# A nanobody against a RelE/ParE family toxin

The target was a type II toxin-antitoxin system toxin of the RelE/ParE family, from Chitinophagaceae. The site was an exposed strand near its N-terminus and the helices beside it.

Target sequence: MPKYFITKKAVEDLTAIWEYTFETWSERQADKYYAMLAATFEQILEHPEMGKKYPEVDAGLMGLRVGKHIVFYRMMPANDIEVIRILHQSMDLKSRMEE

Starting nanobody: EVQLVESGGGLVQPGGSLRLSCAASGRTFSIAGQAWFRQAPGQEREFVAGINTKGSMQLYADSVRGRFTNSRDNSKNTLYLQMNSLRAEDTAVYYCAAIRSFFLLNLIIAGEQDYWGQGTLVTVSS

Computed backbone of the complex, before any changes:
């Protein structure tokens, strides 16, 4: 059964998104947006080719737009994936990826 | 209410392997994820590995990535931690934890989990 691995940086991204949404709208909206992002990880696992290629940022990098964010990932052996970052669509992607 | 019981700890030489088990009982249908934590003498409890109930999500502390593998047997409600290439630094009491809601940060922060086991001691020494 394929698995997805999450980097520590991606966990930090997700946490920051939850905290921002909580402070801006509500706990209910923050939980809802979190659930949507987490469900996307499962969708990527089932269909890893559905994302868009981002070779200008890094070779082999894929991204799938979810709400206002892009979930960045790489495909791994055995149909596994690794979630690398979750960045706002308005960010300087190359700069943020190198952090 | 969920109860967690760890087992499989013991004394092992550097480079050796151990397999820890965490048997869950009670209202296990309400658990969204489980994790392993460890606490060495004089140190704060630290995150080791996390897994969601489905078994599809994997998160590892950098210090154990590539050496430790998390897995679940859903038919037995049992979480396993396979620990290979053990080092003296891995000596600690290992705890199993369960979380009712799935927040990845909550899997990392030791004090945020809903349910804890009593721990099993792993000693890596010649």
């Amino acid at each position: 059964m394929p698995k997805y691995f999450i980097t520590k940086k991606a966990v930090e991204d997700l946490t920051a998104i939850w905290e921002y949404t909580f402070e801006t709208w509500s706990e209910r909206q923050a939980d809802k947006y979190y659930a949507m992002l987490a469900a996307t990880f499962e969708q990527i696992l089932e269909h890893p080719e559905m994302g868009k290629k981002y070779p200008e940022v890094d070779a082999g990098l894929m991204g799938l737009r979810v709400g206002k964010h892009i979930v960045f990932y790489r495909m791994m052996p055995a149909n596994d994936i690794e979630v690398i970052r979750i960045l706002h669509q308005s960010m300087d992607l190359k700069s943020r990826m190198e952090e | 209410e969920v109860q967690l019981v760890e087992s499989g700890g013991g004394l092992v030489q550097p480079g050796g392997s151990l397999r820890l088990s965490c048997a869950a009982s009670g209202r296990t249908f309400s658990i969204a994820g489980q994790a392993w934590f460890r606490q060495a003498p004089g140190q704060e409890r630290e995150f080791v590995a996390g897994i969601n109930t489905k078994g599809s999500m994997q998160l590892y502390a950098d210090s154990v990535r590539g050496r430790f593998t998390n897995s679940r047997d859903n038919s037995k409600n049992t979480l396993y931690l396979q620990m290979n290439s053990l080092r003296a630094e891995d000596t600690a009491v290992y705890y199993c934890a369960a979380i009712r809601s799935f927040f990845l940060l909550n899997l990392i922060i030791a004090g945020e989990q809903d349910y804890w086991g009593q721990g099993t001691l792993v000693t890596v020494s010649s």

Residues are numbered sequentially along each chain, not by an antibody scheme. Every structure and outcome here was computed, so any statement about binding is a prediction.

Initially, the binder's CDR2 loop ran along the target strand from Lys3 to Ile6, while CDR3 covered the target's helical residues Val11, Thr15, Trp18 and Tyr34. Each variant was made from, and compared with, the best design so far, called the reference.

## The strand and the helical face

The first variant combined M57F and L104M, and ranked far worse. Binder Met57 had rested against target Tyr4 and Ile6, while binder Leu104 touched Val11 and made a backbone hydrogen bond to Tyr34. The variant could not be placed reliably, so neither mutation could be singled out.

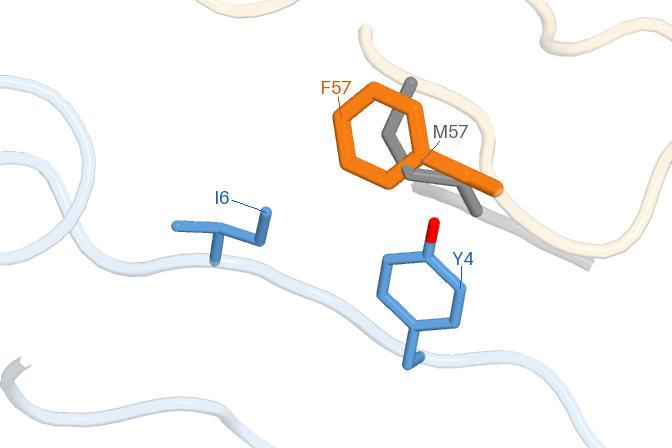
M57F beside Tyr4 and Ile6, with the old side chain gray, the new one orange and target residues blue. The close-ups each come from a single predicted structure, whose polar contacts are dashed; only those that persist from model to model count as bonds in the text.

G55D with F103R was predicted to be harmless, and the reference stayed. Binder Asp55 formed a salt bridge with target Lys3, which glycine had only grazed. Binder Arg103 gave up phenylalanine's contacts with Trp18 and Tyr34 for salt bridges to Glu27 and Asp31. Binder Leu104 now lay against both aromatic rings but lost its hydrogen bond, and Leu105 reached Val11. Gains and losses may have cancelled.

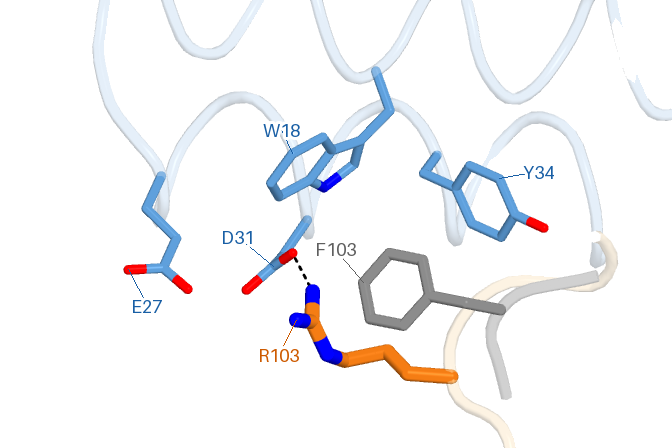
F103R with target Trp18, Glu27, Asp31 and Tyr34.

For K54A with Q58D, the predicted effect was strongly negative. Binder Lys54 had formed a salt bridge with target Glu42. Binder Gln58 had lain against Lys3 and Phe5, its backbone hydrogen-bonded to Tyr4 and Ile6. No dependable pose emerged. Losing the bridge or placing a short, charged side chain by Phe5 could each have been costly.

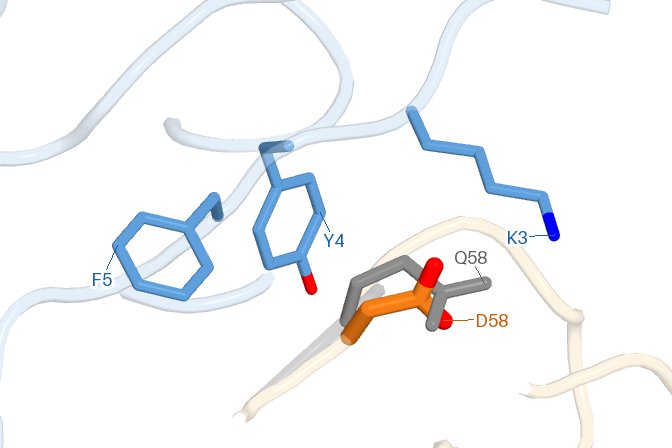
Q58D with target Lys3, Tyr4 and Phe5.

L105R ranked better and became the reference. Both side chains at this CDR3 position touched target Thr15, so the contacts did not explain the gain. Arginine may have suited a helix on which Glu12 and Glu19 flank Thr15, although no salt bridge was seen.

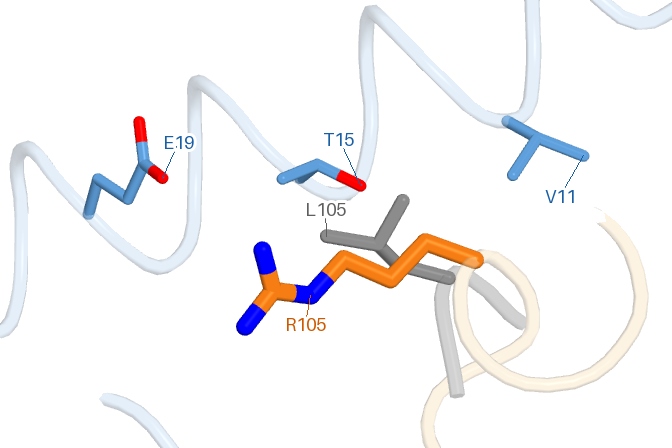
L105R with target Val11, Thr15 and Glu19.

The pair M57L and F103E was predicted to be very harmful, and the binder adopted a different pose. Its Leu57 kept target Tyr4 but lost Ile6. Its Glu103 left Trp18 and Tyr34 and sat against Asp31. Those like charges probably repelled, though the change at 57 may also have mattered.

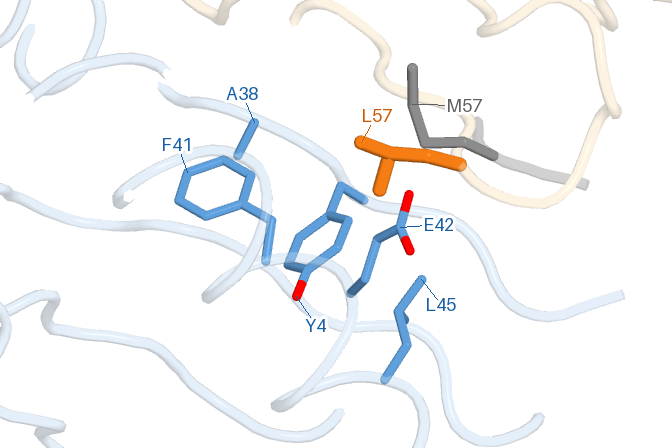
M57L with target Tyr4, Ala38, Phe41, Glu42 and Leu45, the old binder laid onto the new pose.

## CDR2 along the strand edge

S56W alone ranked far worse. Binder Ser56 had hydrogen-bonded to target Tyr4 through the backbone, and also to Glu42. Tryptophan made neither bond and simply leaned on Glu42 in a different pose, suggesting that its ring was too large for the original arrangement.

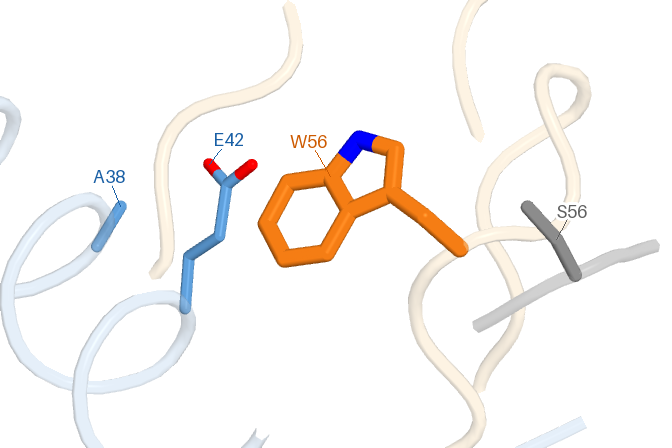
S56W with target Ala38 and Glu42, the old binder laid onto the new pose.

The predicted effect of L59F was strongly negative. Binder Leu59 had nestled against target Ile6 and Val11, where strand meets helix. With phenylalanine, the model found no convincing placement. A rigid ring probably fitted this hydrophobic corner less well than a branched aliphatic chain.

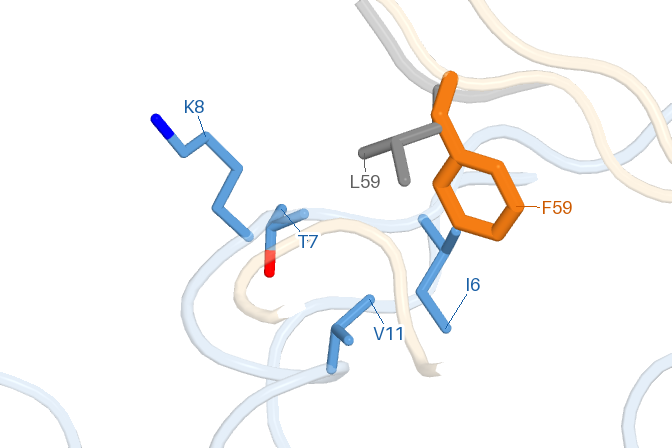
L59F with target Ile6, Thr7, Lys8 and Val11, the variant laid onto the earlier pose.

Q58L together with F102P was predicted to be helpful, and both were carried forward. Binder Leu58 kept the backbone bonds to target Tyr4 and Ile6 and the contacts with Lys3 and Phe5, a largely nonpolar surface that may have suited it better than glutamine. Binder Phe102 had made a backbone hydrogen bond to Tyr34 in the reference, whereas proline hardly reached that residue. Proline might have stiffened CDR3, but neither mutation was tested alone.

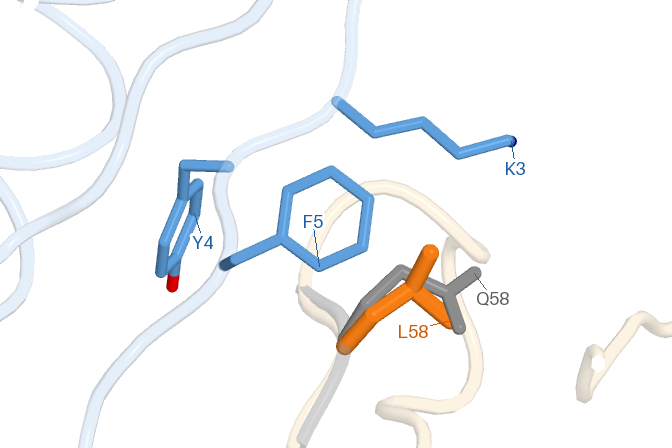
Q58L with target Lys3, Tyr4 and Phe5.

Combining S56W with L58K ranked far worse. Both binder positions had been paired to the target strand through their backbones, and the variant had no reliable pose. Lysine would have brought a positive charge near target Lys3, but tryptophan's earlier effect could have accounted for the result by itself.

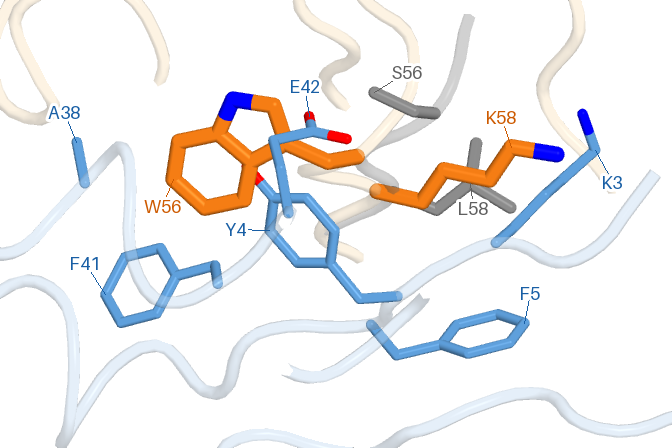
S56W and L58K with target Lys3, Tyr4, Phe5, Ala38, Phe41 and Glu42, the variant laid onto the earlier pose.

N52Y was predicted to be very harmful. Binder Asn52 had only brushed target Tyr4 and Glu42, and tyrosine found no lasting partner in a changed pose. So little contact was lost that the cause may have lain in the shape of CDR2 itself.

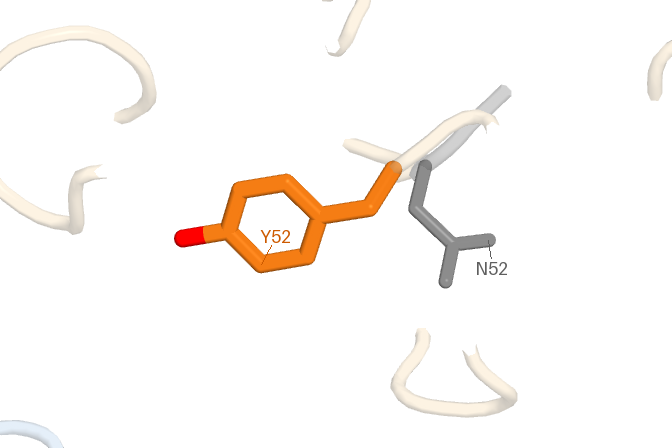
N52Y, with the old binder laid onto the new pose and no target residue close enough to draw.

S56W was tried alone again, now in the reference carrying Leu58 and Pro102, and ranked far worse. This time tryptophan kept the backbone bond to target Tyr4 and touched Lys3, Tyr4 and Glu42. However, the pose shifted, and Glu42 lost both its hydrogen bond and its salt bridge with binder Lys54. The added contact apparently did not make up for disturbing the loop.

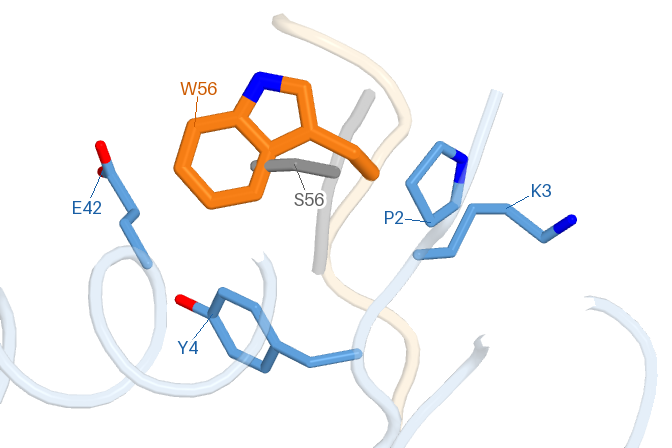
S56W with target Pro2, Lys3, Tyr4 and Glu42.

S56L ranked about the same as the reference and was not kept. Binder Leu56 preserved the backbone bond to target Tyr4 while losing the hydrogen bond to Glu42. That bond therefore seemed dispensable, making bulk the likelier problem with tryptophan.

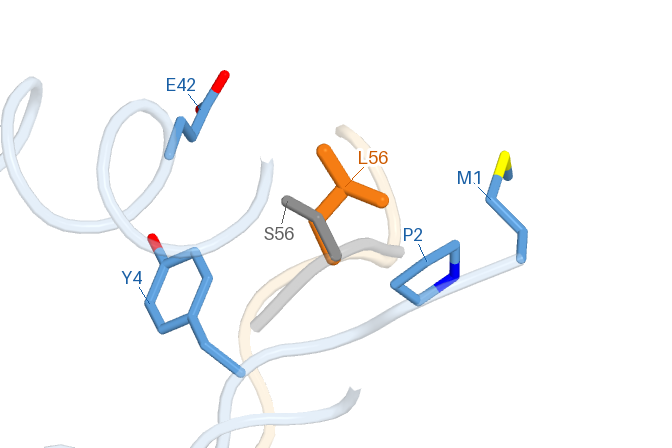
S56L with target Met1, Pro2, Tyr4 and Glu42.

## Around Val11 and the flanking loops

The predicted effect of I108V was negative. Binder Ile108, in CDR3, had rested on target Val11. Valine, one carbon smaller, made no consistent contact and probably could not reach the helix.

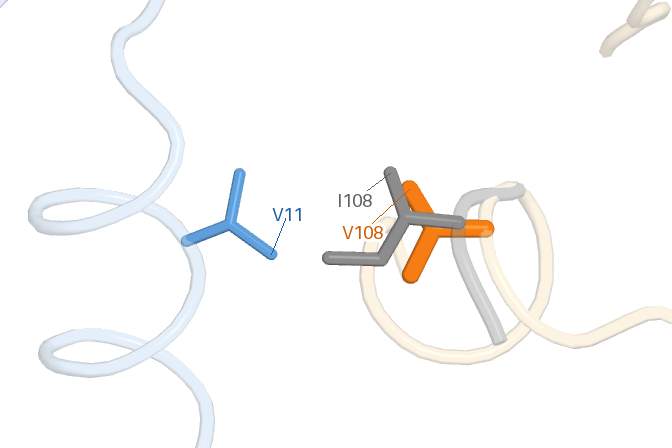
I108V with target Val11.

K54H with R105E ranked far worse. Binder His54 lost lysine's salt bridge to target Glu42 and gained nothing stable in return. Binder Glu105 still touched Thr15, but brought a negative charge to the helix bearing Glu12 and Glu19. Either change could have weakened the charge match between the proteins.

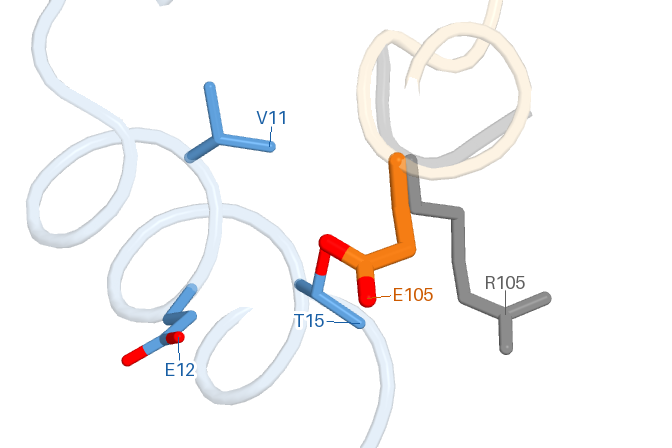
R105E with target Val11, Glu12 and Thr15.

Together, L59Y and F103V were predicted to be very harmful. Binder Tyr59 kept target Ile6 and Val11 but lost Lys8, which Leu59 also touched in this reference. Binder Val103 still met Trp18 and Tyr34, and Arg105 gained Trp18. These modest changes hardly explained so large a drop, though a ring at 59 had fared poorly before, and valine offered the target's aromatics less surface.

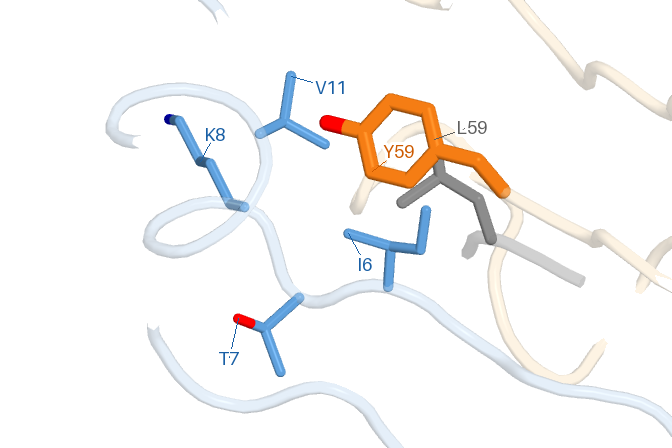
L59Y with target Ile6, Thr7, Lys8 and Val11.

The variant carrying L58F and L104V ranked far worse. Binder Phe58 retained all of leucine's strand contacts. Binder Val104 kept target Val11 and the backbone bond to Tyr34, but lost Ile6, which Leu104 reached in this reference. Binder Phe103 also picked up Asp31. Shortening 104 may have left a gap, but the contacts gave only a partial explanation.

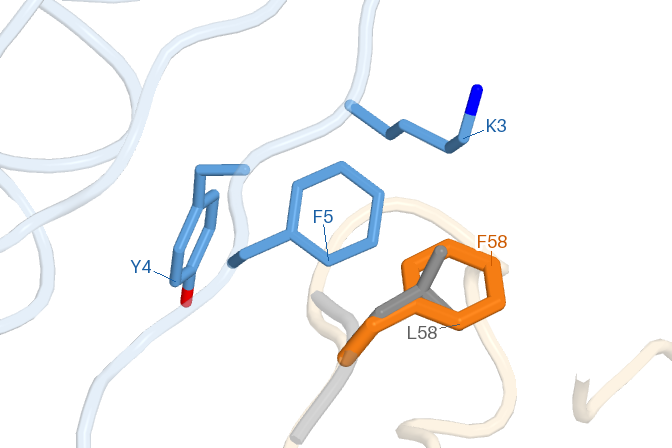
L58F with target Lys3, Tyr4 and Phe5.

For A32K with I108L, the predicted effect was positive, and this became the reference. Binder position 32, in CDR1, had no persistent target contact before or after. Binder Leu108 kept Val11 and added Lys8. Better reach would also fit the loss seen with valine, although an indirect contribution from Lys32 could not be excluded.

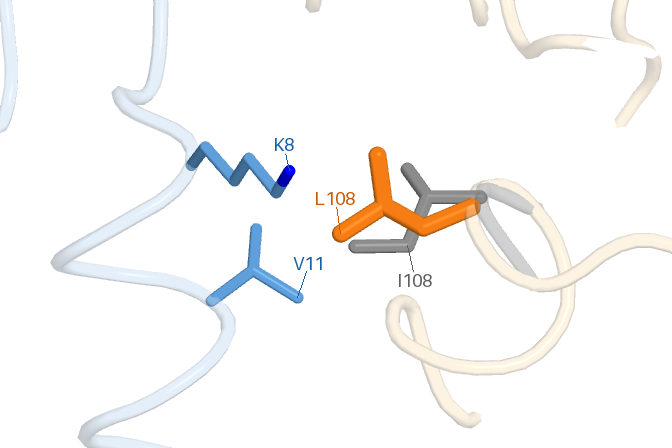
I108L with target Lys8 and Val11.

F29S with S56L was predicted to be harmless, leaving the reference in place. Neither residue at binder position 29, in CDR1, engaged the target steadily. Binder Leu56 again kept the backbone bond to Tyr4, and replaced the hydrogen bond to Glu42 with nonpolar contact against Met1 and Glu42.

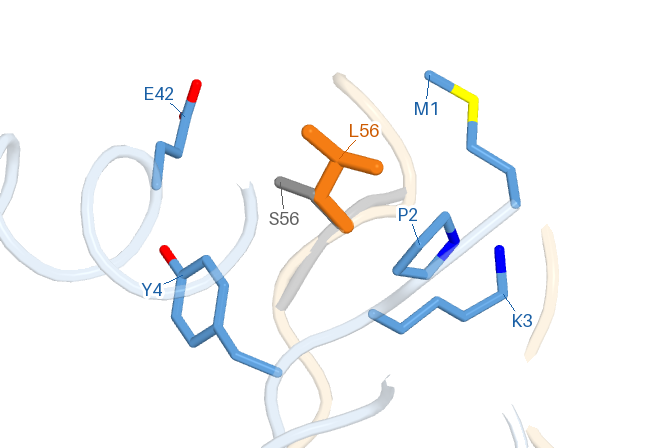
S56L with target Met1, Pro2, Lys3, Tyr4 and Glu42.

## The whole interface

The best design carried A32K, Q58L, F102P, L105R and I108L. It ranked far better than the start, and its interface was predicted with confidence.

Final nanobody: EVQLVESGGGLVQPGGSLRLSCAASGRTFSIKGQAWFRQAPGQEREFVAGINTKGSMLLYADSVRGRFTNSRDNSKNTLYLQMNSLRAEDTAVYYCAAIRSPFLRNLLIAGEQDYWGQGTLVTVSS

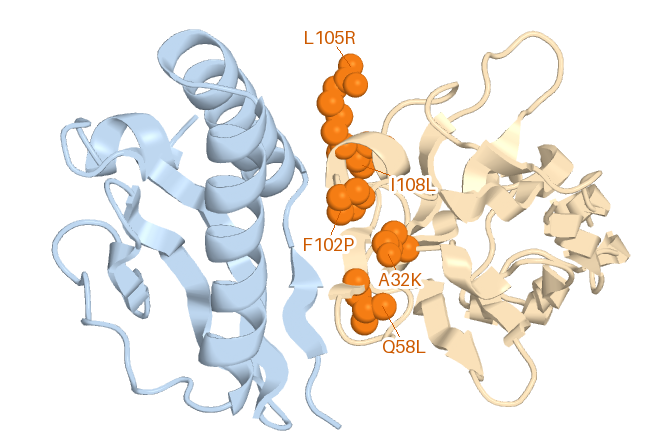
The final complex, with the target pale blue, the binder pale orange and side chains that differ from the start as orange spheres.

Along the target strand, the predictions favored backbone pairing of binder positions 56 and 58 with Tyr4 and Ile6. The best design had methionine at 57, leucine at 58 and 59, and serine at 56, where leucine was also tolerated. Salt bridges from binder Lys54 to Glu42 and framework Arg65 to Glu82 flanked this stretch, and binder Tyr60 covered Phe5. The two framework residues were never varied.

On the helices, the predictions favored leucine at binder positions 104 and 108 around Val11, and arginine at 105 over Thr15. Phenylalanine at 103 covered Trp18 and Tyr34, though arginine paired with the nearby acids was tolerated alongside G55D.

The clearest changes to avoid were large rings at binder positions 52, 56 and 59, and shortening 108 to valine. With less certainty, because they came in pairs, the predictions also argued against removing Lys54, replacing Met57 or Leu104, and placing acidic side chains at 58, 103 or 105.